Q: The target is TsaE, a tRNA threonylcarbamoyladenosine biosynthesis protein from Flavobacteriaceae.

Target sequence: MTLVYTLEDLPDVAKKLISNIKHKIILFDASMGTGKTTLIKEICKQLGVQDVISSPTYSLVNEYKSNNGLIYHFDFYRIENEEEAYHIGFEEYLDSDAWVFIEWPDKIANLLPENVSKVKIDLLENQKRSLSYN

Starting antibody Fv: VH: EVQLVESGGGLVQPGGSLRLSCAASGFTSNKAFMHWVRQAPGKGLEWVASIFLPSGNAYYADSVKGRFTISADTSKNTAYLQMNSLRAEDTAVYYCARQDVTRSSKPRGALPYWGQGTLVTVSS VL: DIQMTQSPSSLSASVGDRVTITCRASQSFILNFAWYQQKPGKAPKLLIYSTSNLQSGVPSRFSGSRSGTDFTLTISSLQPEDFATYYCQQNLNLPITFGQGTKVEIK

Co-folded model of the target and the binder:
């Protein structure tokens, strides 16, 4: 499924993604500055998160309360070695049946399960973006 | 049956060196961290160093960085802690502990396996 | 670094008492938390992993829970073998950090 959008369309894009995505573990495959964190914030808002949402700073993971349980938000941008994710017990988070949003998933490719959904965001001309998902 | 056995502790003068060993047996995978955790007399537990066995990457507490070196010889199932420039505040029982990280292992984020410890005393 | 603050530092209790030990973390997390028991001259023994799961062989009178940044170890009915020092531990980040310990003594 592929959508073309601007940032003004983001609420509708997030709503459609939540309705159609197959798995609650979602990998965000996007370059810096494509708006992946902004999309994650909108997804969290649509899921009922009321607190301020930001990327994790000093830890690899943030937790948010939603209408139907917890959301785990991972950002592996600063990870140097894949074993750092093993150290935090990343796979236990995946076993929790929560929503799991993962930025920079290529940093930990060897830890990923088969049953994940992938969201790809590309920048287009005129500040448009292309979102592909499965 | 799994086991960790530390050795190499003893009495040493300030500025001296010791090498601790942790011999492991009964483990079926090398996908694990090995940790050194110390406990000064009458005090709590303090993490010292870790090594990830498959990569050999090592991690150190700030209090020992530059003075201690963790290493492992996977062919001998043994981890080592080389302690240099020892000071009185390094006096402790040193435990080795193992953290398995395979998908089939539990508990993945905790330390279920500990040795009995080896005492290091740094005194003039 | 994540700071782990245990309370109380010590307590006295009788066999059969309900005992509660609290550990406050300086950051929020759920699954990277463990409780250990240590008796004099012995290595620490894992009791609770992933906040609330009993390690194999640990009696069901031990339980773990979390509310926000506060983690709690409960012993529902204290037994003679439970007189020991208890440590909390986080494994979210290196360095691994432990609480300072809670000594449980016979009253």
């Amino acid at each position: 499924m592929t959508l073309v959008y601007t940032l003004e369309d983001l609420p509708d894009v997030a709503k459609k993604l939540i309705s159609n995505i197959k798995h609650k573990i979602i990998l965000f495959d996007a370059s810096m500055g494509t708006g992946k964190t902004t999309l994650i914030k909108e997804i969290c808002k649509q899921l009922g998160v009321q607190d301020v949402i930001s990327s994790p700073t000093y830890s690899l993971v943030n937790e948010y309360k939603s209408n139907n349980g917890l959301i785990y938000h991972f950002d592996f941008y600063r990870i140097e070695n894949e074993e750092e994710a093993y150290h935090i017990g990343f796979e236990e988070y995946l076993d929790s049946d929560a929503w799991v949003f993962i930025e920079w998933p290529d940093k930990i490719a060897n830890l990923l399960p088969e049953n994940v959904s992938k969201v790809k965001i590309d920048l287009l001309e005129n500040q448009k973006r292309s979102l592909s998902y499965n | 049956e799994v086991q960790l056995v530390e050795s190499g502790g003893g009495l040493v003068q300030p500025g001296g060196s010791l090498r601790l060993s942790c011999a492991a047996s009964g483990f079926t995978s090398n996908k694990a961290f090995m940790h050194w955790v110390r406990q000064a007399p009458g005090k709590g537990l303090e993490w010292v160093a870790s090594i990830f066995l498959p990569s050999g990457n090592a991690y150190y507490a700030d209090s020992v960085k530059g003075r201690f070196t963790i290493s492992a010889d996977t062919s001998k199932n043994t981890a080592y802690l080389q302690m240099n420039s020892l000071r009185a505040e390094d006096t402790a029982v040193y435990y080795c502990a193992r953290q398995d990280v395979t998908r089939s292992s539990k508990p993945r984020g905790a330390l279920p396996y500990w040795g009995q410890g080896t005492l290091v005393t740094v005194s003039s | 670094d994540i700071q782990m603050t245990q309370s109380p530092s010590s307590l006295s209790a009788s066999v059969g008492d309900r005992v509660t030990i609290t550990c406050r973390a300086s950051q929020s997390f759920i699954l990277n938390f463990a409780w250990y028991q240590q008796k004099p001259g012995k290595a620490p023994k894992l009791l609770i992993y992933s906040t609330s799961n009993l390690q194999s062989g640990v009696p069901s009178r031990f339980s773990g829970s979390r509310s926000g940044t506060d983690f709690t170890l409960t012993i529902s009915s204290l037994q003679p073998e439970d007189f020991a020092t208890y440590y909390c531990q986080q494994n979210l980040n290196l360095p691994i950090t432990f609480g300072q310990g809670t000594k449980v003594e016979i009253k």

A: All structures and outcomes here are predicted by a model, and none is measured.

Q: Numbering sequentially along the heavy chain (HC) and light chain (LC), round one changes HC phenylalanine 33 to tyrosine. In CDR-H1, it rests against target Glu83 and His87. What happens?

A: The variant ranks lower than the starting design, which remains the baseline. Its pose is uncertain, so any explanation is tentative, but the added hydroxyl may not fit against this helix.

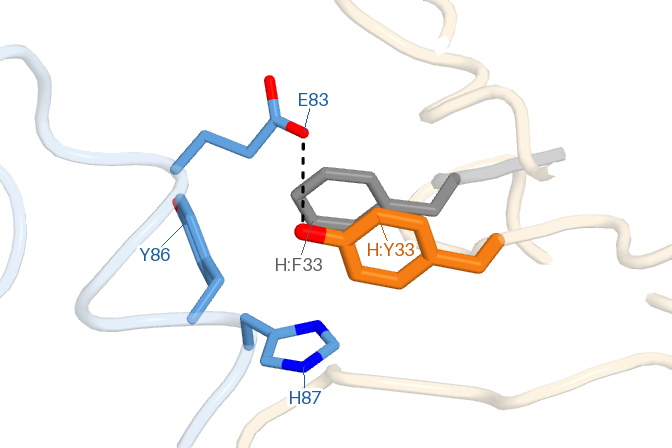
HC phenylalanine 33 to tyrosine near target Glu83, Tyr86 and His87, with the old side chain gray, the new orange and the target blue. Only one of the repeated predictions is pictured each time, with dashes for its possible hydrogen bonds; the text goes by what most predictions agree on, which may be fewer bonds.

Q: Round two combines HC serine 55 to arginine, HC arginine 108 to phenylalanine and LC tyrosine 49 to phenylalanine. Ser55 hydrogen-bonds to target Glu83. Arg108 touches target Glu91 and Glu92 and forms a salt bridge with Asp95. Framework Tyr49 has no steady contact.

A: This is predicted to bind worse, with no reliable placement. Removing polar groups near acidic residues could be costly, but no single edit can be blamed.

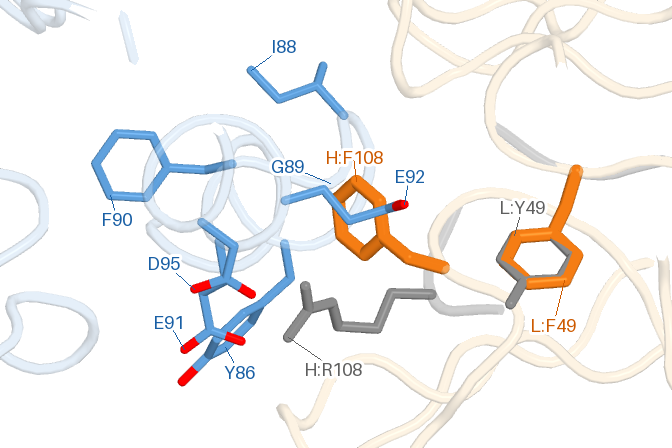
HC arginine 108 to phenylalanine and LC tyrosine 49 to phenylalanine, overlaid on the earlier pose near target Glu91, Glu92 and Asp95.

Q: What about LC isoleucine 30 to proline, in CDR-L1? The isoleucine lies against target Glu63 and Tyr72.

A: It ranks higher and becomes the baseline. Proline keeps both contacts and adds target Val61 and Tyr93. Neighboring LC Leu31 gains contact with target Tyr72 and a backbone hydrogen bond to Tyr93, although LC Asn91 loses some contact with target His87. Proline restricts the backbone, and may hold the loop in a shape that suits this aromatic patch.

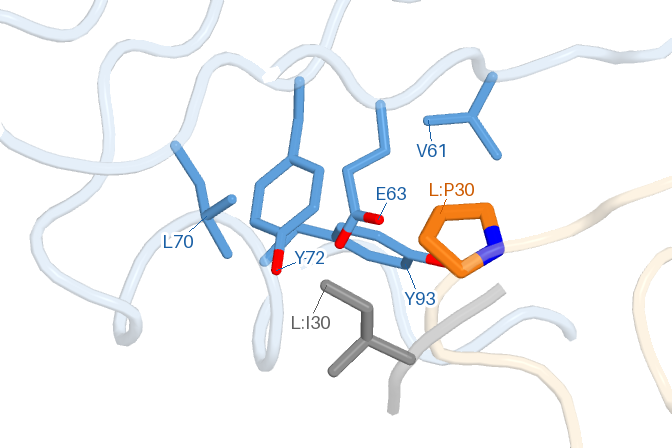
LC isoleucine 30 to proline beside target Val61, Glu63, Tyr72 and Tyr93.

Q: Next is LC leucine 94 to tyrosine, in CDR-L3, where the leucine touches target His87.

A: The result is inferior by the score. Tyrosine still meets His87, and LC Leu92 gains contact with target Ile88, so the contacts do not explain the drop.

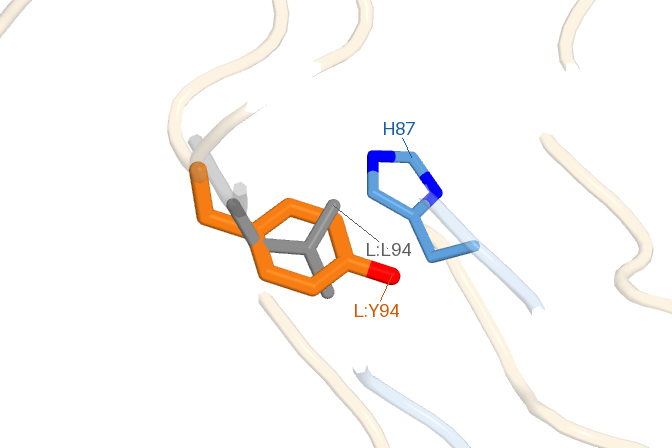
LC leucine 94 to tyrosine next to target His87.

Q: And LC phenylalanine 29 to valine? This CDR-L1 residue has no consistent target contact.

A: The design ranks far higher, and the edit joins the baseline. Valine only grazes target Tyr93. Elsewhere, HC Arg103 gains a hydrogen bond to the backbone of target Asn110, while a few other contacts disappear. The effect is probably indirect, perhaps because a smaller side chain lets the loop settle differently.

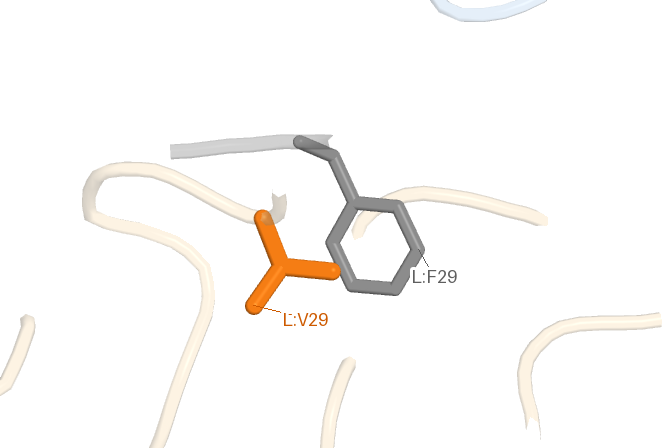
LC phenylalanine 29 to valine, with no target residue near enough to draw.

Q: Round six changes LC proline 30 to valine. The proline contacts target Val61, Glu63, Tyr72 and Tyr93.

A: Predicted binding is worse. Valine reaches the same residues, though HC Arg103 loses its bond to target Asn110. This supports the idea that proline contributes loop shape as well as contact.

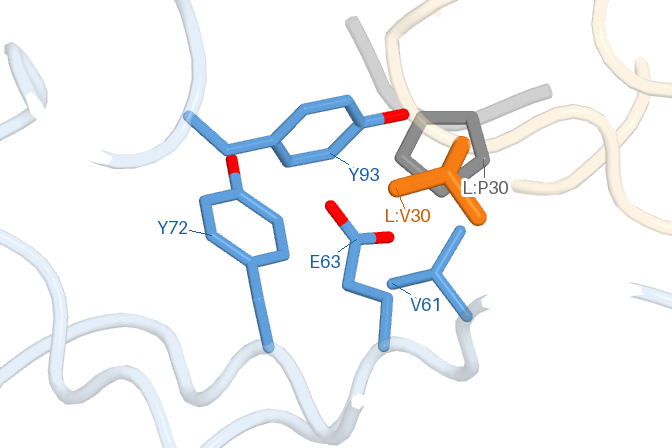
LC proline 30 to valine among target Val61, Glu63, Tyr72 and Tyr93.

Q: How does LC leucine 94 to tyrosine fare on the current baseline, where the leucine still touches target His87?

A: It ranks about the same and is not kept. The His87 contact persists, while LC Leu92 loses target Val61. In neither background does the larger ring find a new partner.

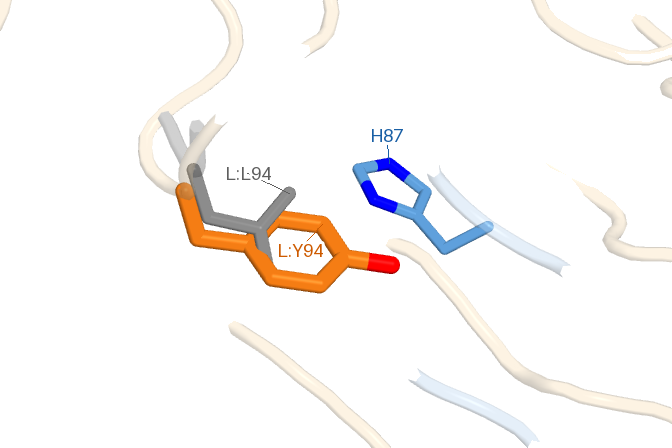
LC leucine 94 to tyrosine beside target His87.

Q: Round eight changes LC asparagine 32 to arginine. This CDR-L1 asparagine hydrogen-bonds to the backbone of target Ile88, and both touches and hydrogen-bonds to target Tyr93.

A: The variant ranks far lower, and the model cannot place it with confidence. A short amide can bridge those partners, whereas arginine is probably too long, however attractive the nearby acidic residues might seem.

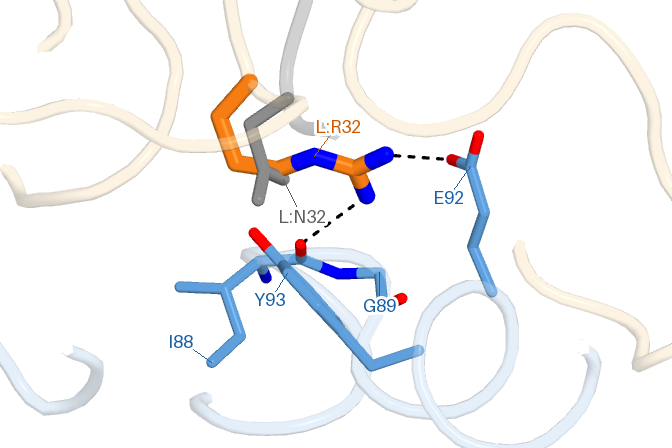
LC asparagine 32 to arginine near target Ile88, Gly89, Glu92 and Tyr93.

Q: Now come HC phenylalanine 33 to arginine, HC serine 55 to aspartate and LC valine 29 to alanine. Phe33 covers target Glu83, Tyr86 and His87, Ser55 hydrogen-bonds to Glu83, and Val29 brushes target Tyr93.

A: Together they are predicted to bind far worse, and no dependable pose emerges. Aspartate might repel Glu83, and arginine gives up an aromatic surface, but the effects cannot be separated.

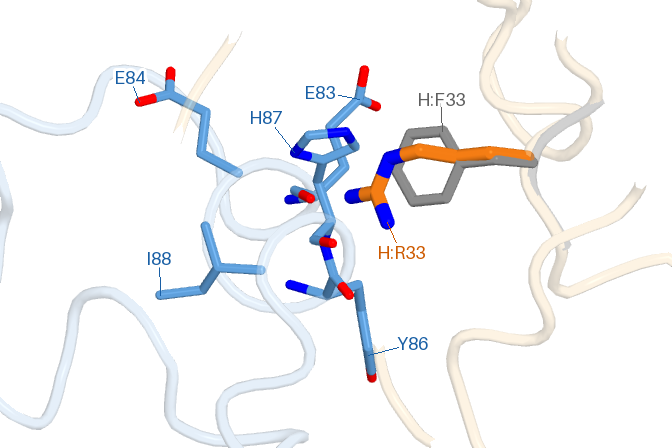
HC phenylalanine 33 to arginine, overlaid on the earlier pose near target Glu83, Tyr86 and His87.

Q: Round ten makes HC arginine 108 to lysine, HC glycine 109 to serine and LC asparagine 93 to tyrosine. In CDR-H3, Arg108 forms salt bridges with target Glu91 and Asp95 and contacts Glu92, while Gly109 skims target His87 to Gly89 and Glu92. Asn93, in CDR-L3, has no steady partner.

A: The combination is superior by the score, and all three edits enter the baseline. Lys108 loses the salt bridges but stays against Glu91 and Glu92. Ser109 hydrogen-bonds to Glu92 through both backbone and side chain. LC Tyr93 leans on target Leu60 and hydrogen-bonds to its backbone. LC Ser50 loses its bond to Glu92, while LC Asn91 regains one to the His87 backbone. The new bonds plausibly outweigh the losses, though the credit cannot be divided.

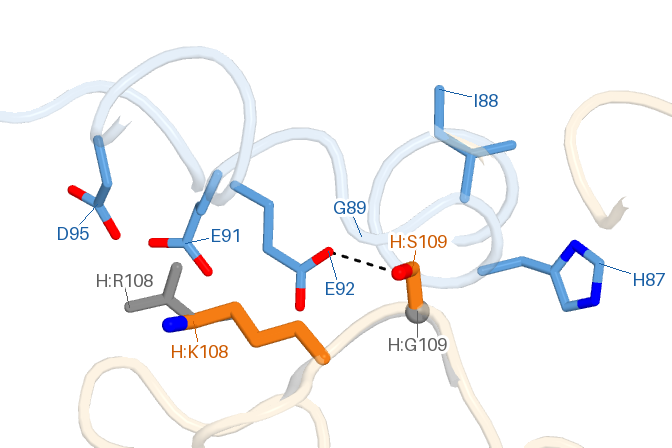
HC arginine 108 to lysine and glycine 109 to serine near target Glu91, Glu92 and Asp95.

Q: What follows from HC proline 54 to lysine, HC alanine 110 to glycine and LC leucine 92 to isoleucine? Only Leu92, in CDR-L3, has steady contacts, with target Val61 and Ile88.

A: The design ranks far lower. Ile92 keeps Ile88 but loses Val61, and the new HC residues find no steady partners. LC Asn91 loses its bond to target His87, and LC Tyr93 stops resting on target Leu60. Altered branching may unsettle CDR-L3, and the HC edits may loosen their loops.

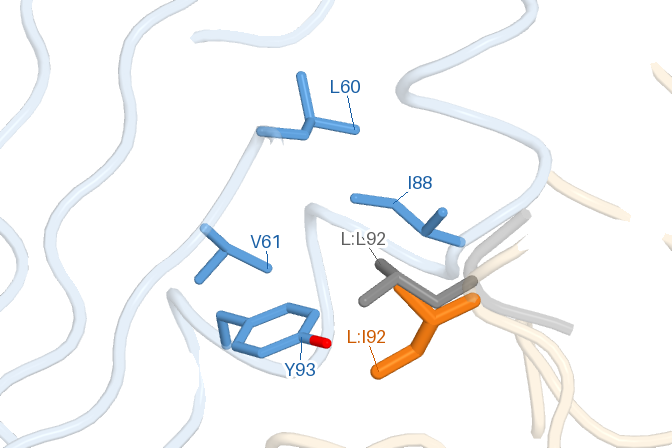
LC leucine 92 to isoleucine near target Leu60, Val61, Ile88 and Tyr93.

Q: Round twelve pairs HC serine 104 to lysine with HC alanine 110 to glycine and LC leucine 92 to isoleucine. Again, only Leu92 has steady contacts, with target Val61 and Ile88.

A: This is inferior by the score. Val61 is lost again, LC Asn91 and Leu94 lose contacts with target His87, and the added lysine finds no lasting partner.

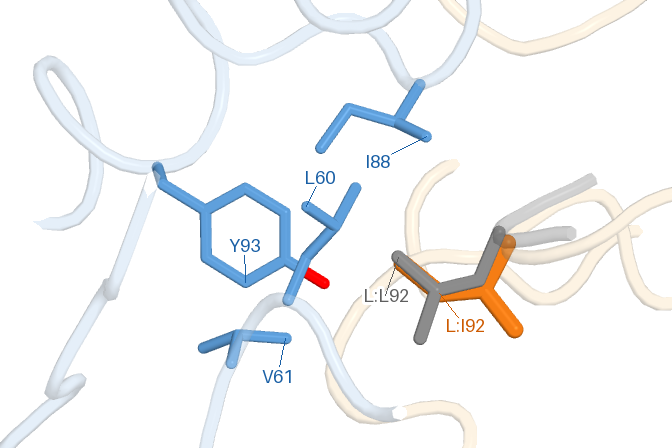
LC leucine 92 to isoleucine beside target Val61 and Ile88.

Q: Suppose HC alanine 110 to glycine and LC leucine 92 to isoleucine come with LC phenylalanine 33 to leucine. Like Ala110, this phenylalanine makes no steady contact, while Leu92 touches target Val61 and Ile88.

A: The ranking is essentially unchanged, and the baseline stays. The same Val61 and His87 contacts disappear, so those losses alone cannot explain the previous two drops. Either the accompanying lysine edits were costly, or LC Leu33 compensates here.

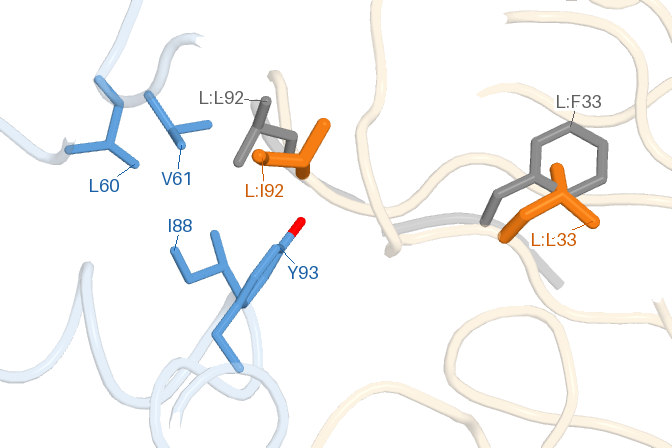
LC leucine 92 to isoleucine and phenylalanine 33 to leucine, with target Leu60, Val61, Ile88 and Tyr93.

Q: Round fourteen changes HC glutamine 99 to tyrosine. In CDR-H3, the glutamine hydrogen-bonds to the backbone of target His87.

A: Predicted binding is far worse. Tyrosine bonds to the backbone of target Tyr86 instead. HC Lys108 gains a salt bridge with target Asp95, but HC Arg103 loses one with Glu91, and HC Lys108 and Ser109 lose their backbone bonds to Glu92. The bulky ring probably displaces the loop.

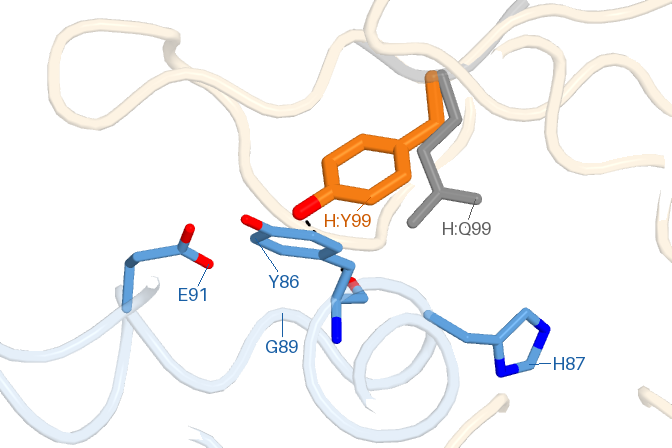
HC glutamine 99 to tyrosine near target Tyr86, His87, Gly89 and Glu91.

Q: Consider HC alanine 32 to serine, HC serine 109 to leucine and LC proline 30 to isoleucine. Ala32 has no steady contact, Ser109 hydrogen-bonds to target Glu92, and Pro30 meets target Val61, Glu63, Tyr72 and Tyr93.

A: These rank far lower. Ser32 finds no partner, and Leu109 touches target Gly89 and Glu92 without hydrogen-bonding. Ile30 adds target Asn62, yet isoleucine already trailed proline in round three. Lost bonds and a less constrained loop may both contribute.

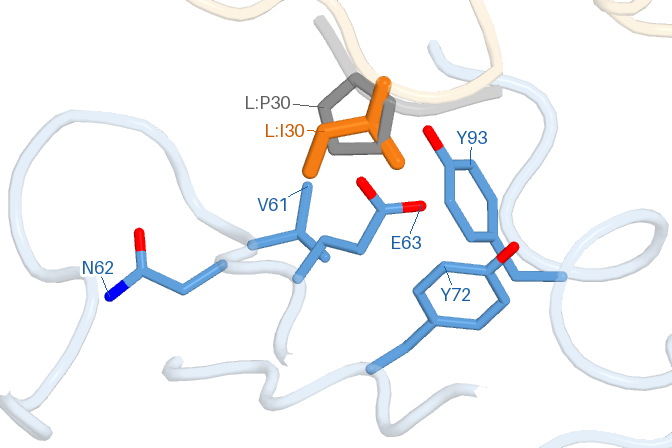
LC proline 30 to isoleucine near target Val61, Asn62, Glu63, Tyr72 and Tyr93.

Q: What about HC tyrosine 59 to tryptophan, HC serine 109 to tryptophan and LC leucine 31 to tyrosine? Tyr59, in CDR-H2, hydrogen-bonds to target Glu83, and Ser109 to Glu92. Leu31 touches target Tyr72 and Tyr93, bonding to the latter through its backbone.

A: The variant is far inferior by the score. Trp59 touches Glu83 without the hydrogen bond. Trp109 reaches target Ile88 and Gly89 and still bonds to Glu92, though no longer through its backbone. LC Tyr31 keeps the leucine's contacts. Crowding is plausible, but no edit is isolated.

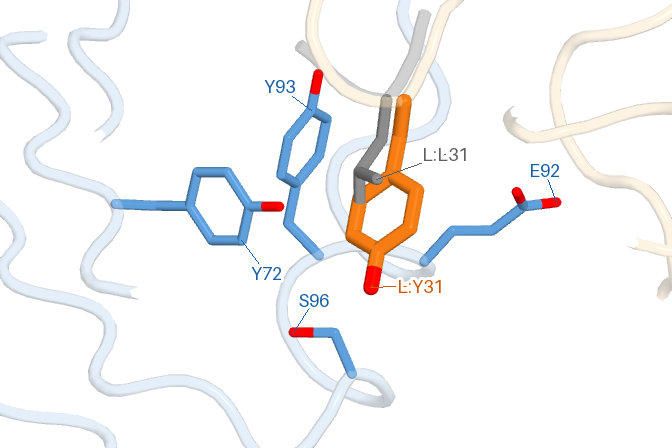
LC leucine 31 to tyrosine near target Tyr72, Glu92, Tyr93 and Ser96.

Q: Which design comes out best overall?

A: The round ten design ranks far higher than the start and has a confidently predicted interface. It carries HC Lys108 and Ser109, with LC Val29, Pro30 and Tyr93.

Final sequence: VH: EVQLVESGGGLVQPGGSLRLSCAASGFTSNKAFMHWVRQAPGKGLEWVASIFLPSGNAYYADSVKGRFTISADTSKNTAYLQMNSLRAEDTAVYYCARQDVTRSSKPKSALPYWGQGTLVTVSS VL: DIQMTQSPSSLSASVGDRVTITCRASQSVPLNFAWYQQKPGKAPKLLIYSTSNLQSGVPSRFSGSRSGTDFTLTISSLQPEDFATYYCQQNLYLPITFGQGTKVEIK

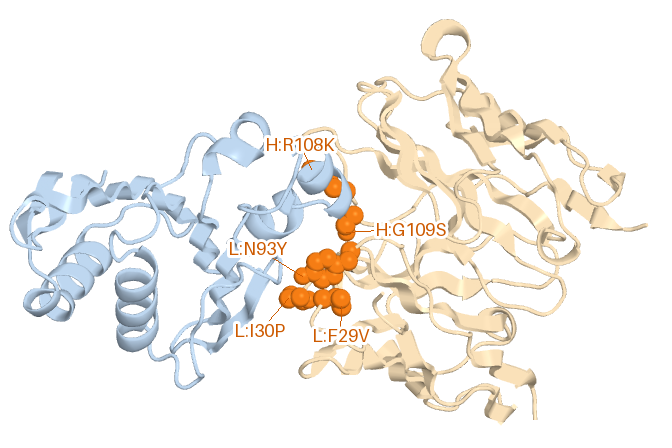
The final complex, with the target pale blue, the binder pale orange and the changed side chains as orange spheres.

Q: What does this target want from a binder?

A: The predictions favor close-fitting hydrogen-bond donors along its acidic helical surface. HC Ser55, Asn57 and Tyr59 surround target Glu83, HC Arg103 pairs with Glu91, and HC Lys108 and Ser109 hold Glu92. The amides of HC Gln99, LC Asn91 and LC Asn32 reach the target backbone at His87 and Ile88.

Nonpolar contacts complete the fit. HC Phe33 covers target Tyr86 and His87, while LC Pro30 and Leu31 sit against target Tyr72 and Tyr93, supported by the smaller valine at LC 29. LC Tyr93 extends the interface to target Leu60, although it only appears as part of a combined edit.

The predictions disfavor tyrosine at HC 33 or 99, arginine at LC 32 and replacing LC Pro30 with valine or isoleucine. Combinations with bulky residues at HC 109 also fare poorly, and added positive charge is no dependable gain, even on this acidic surface.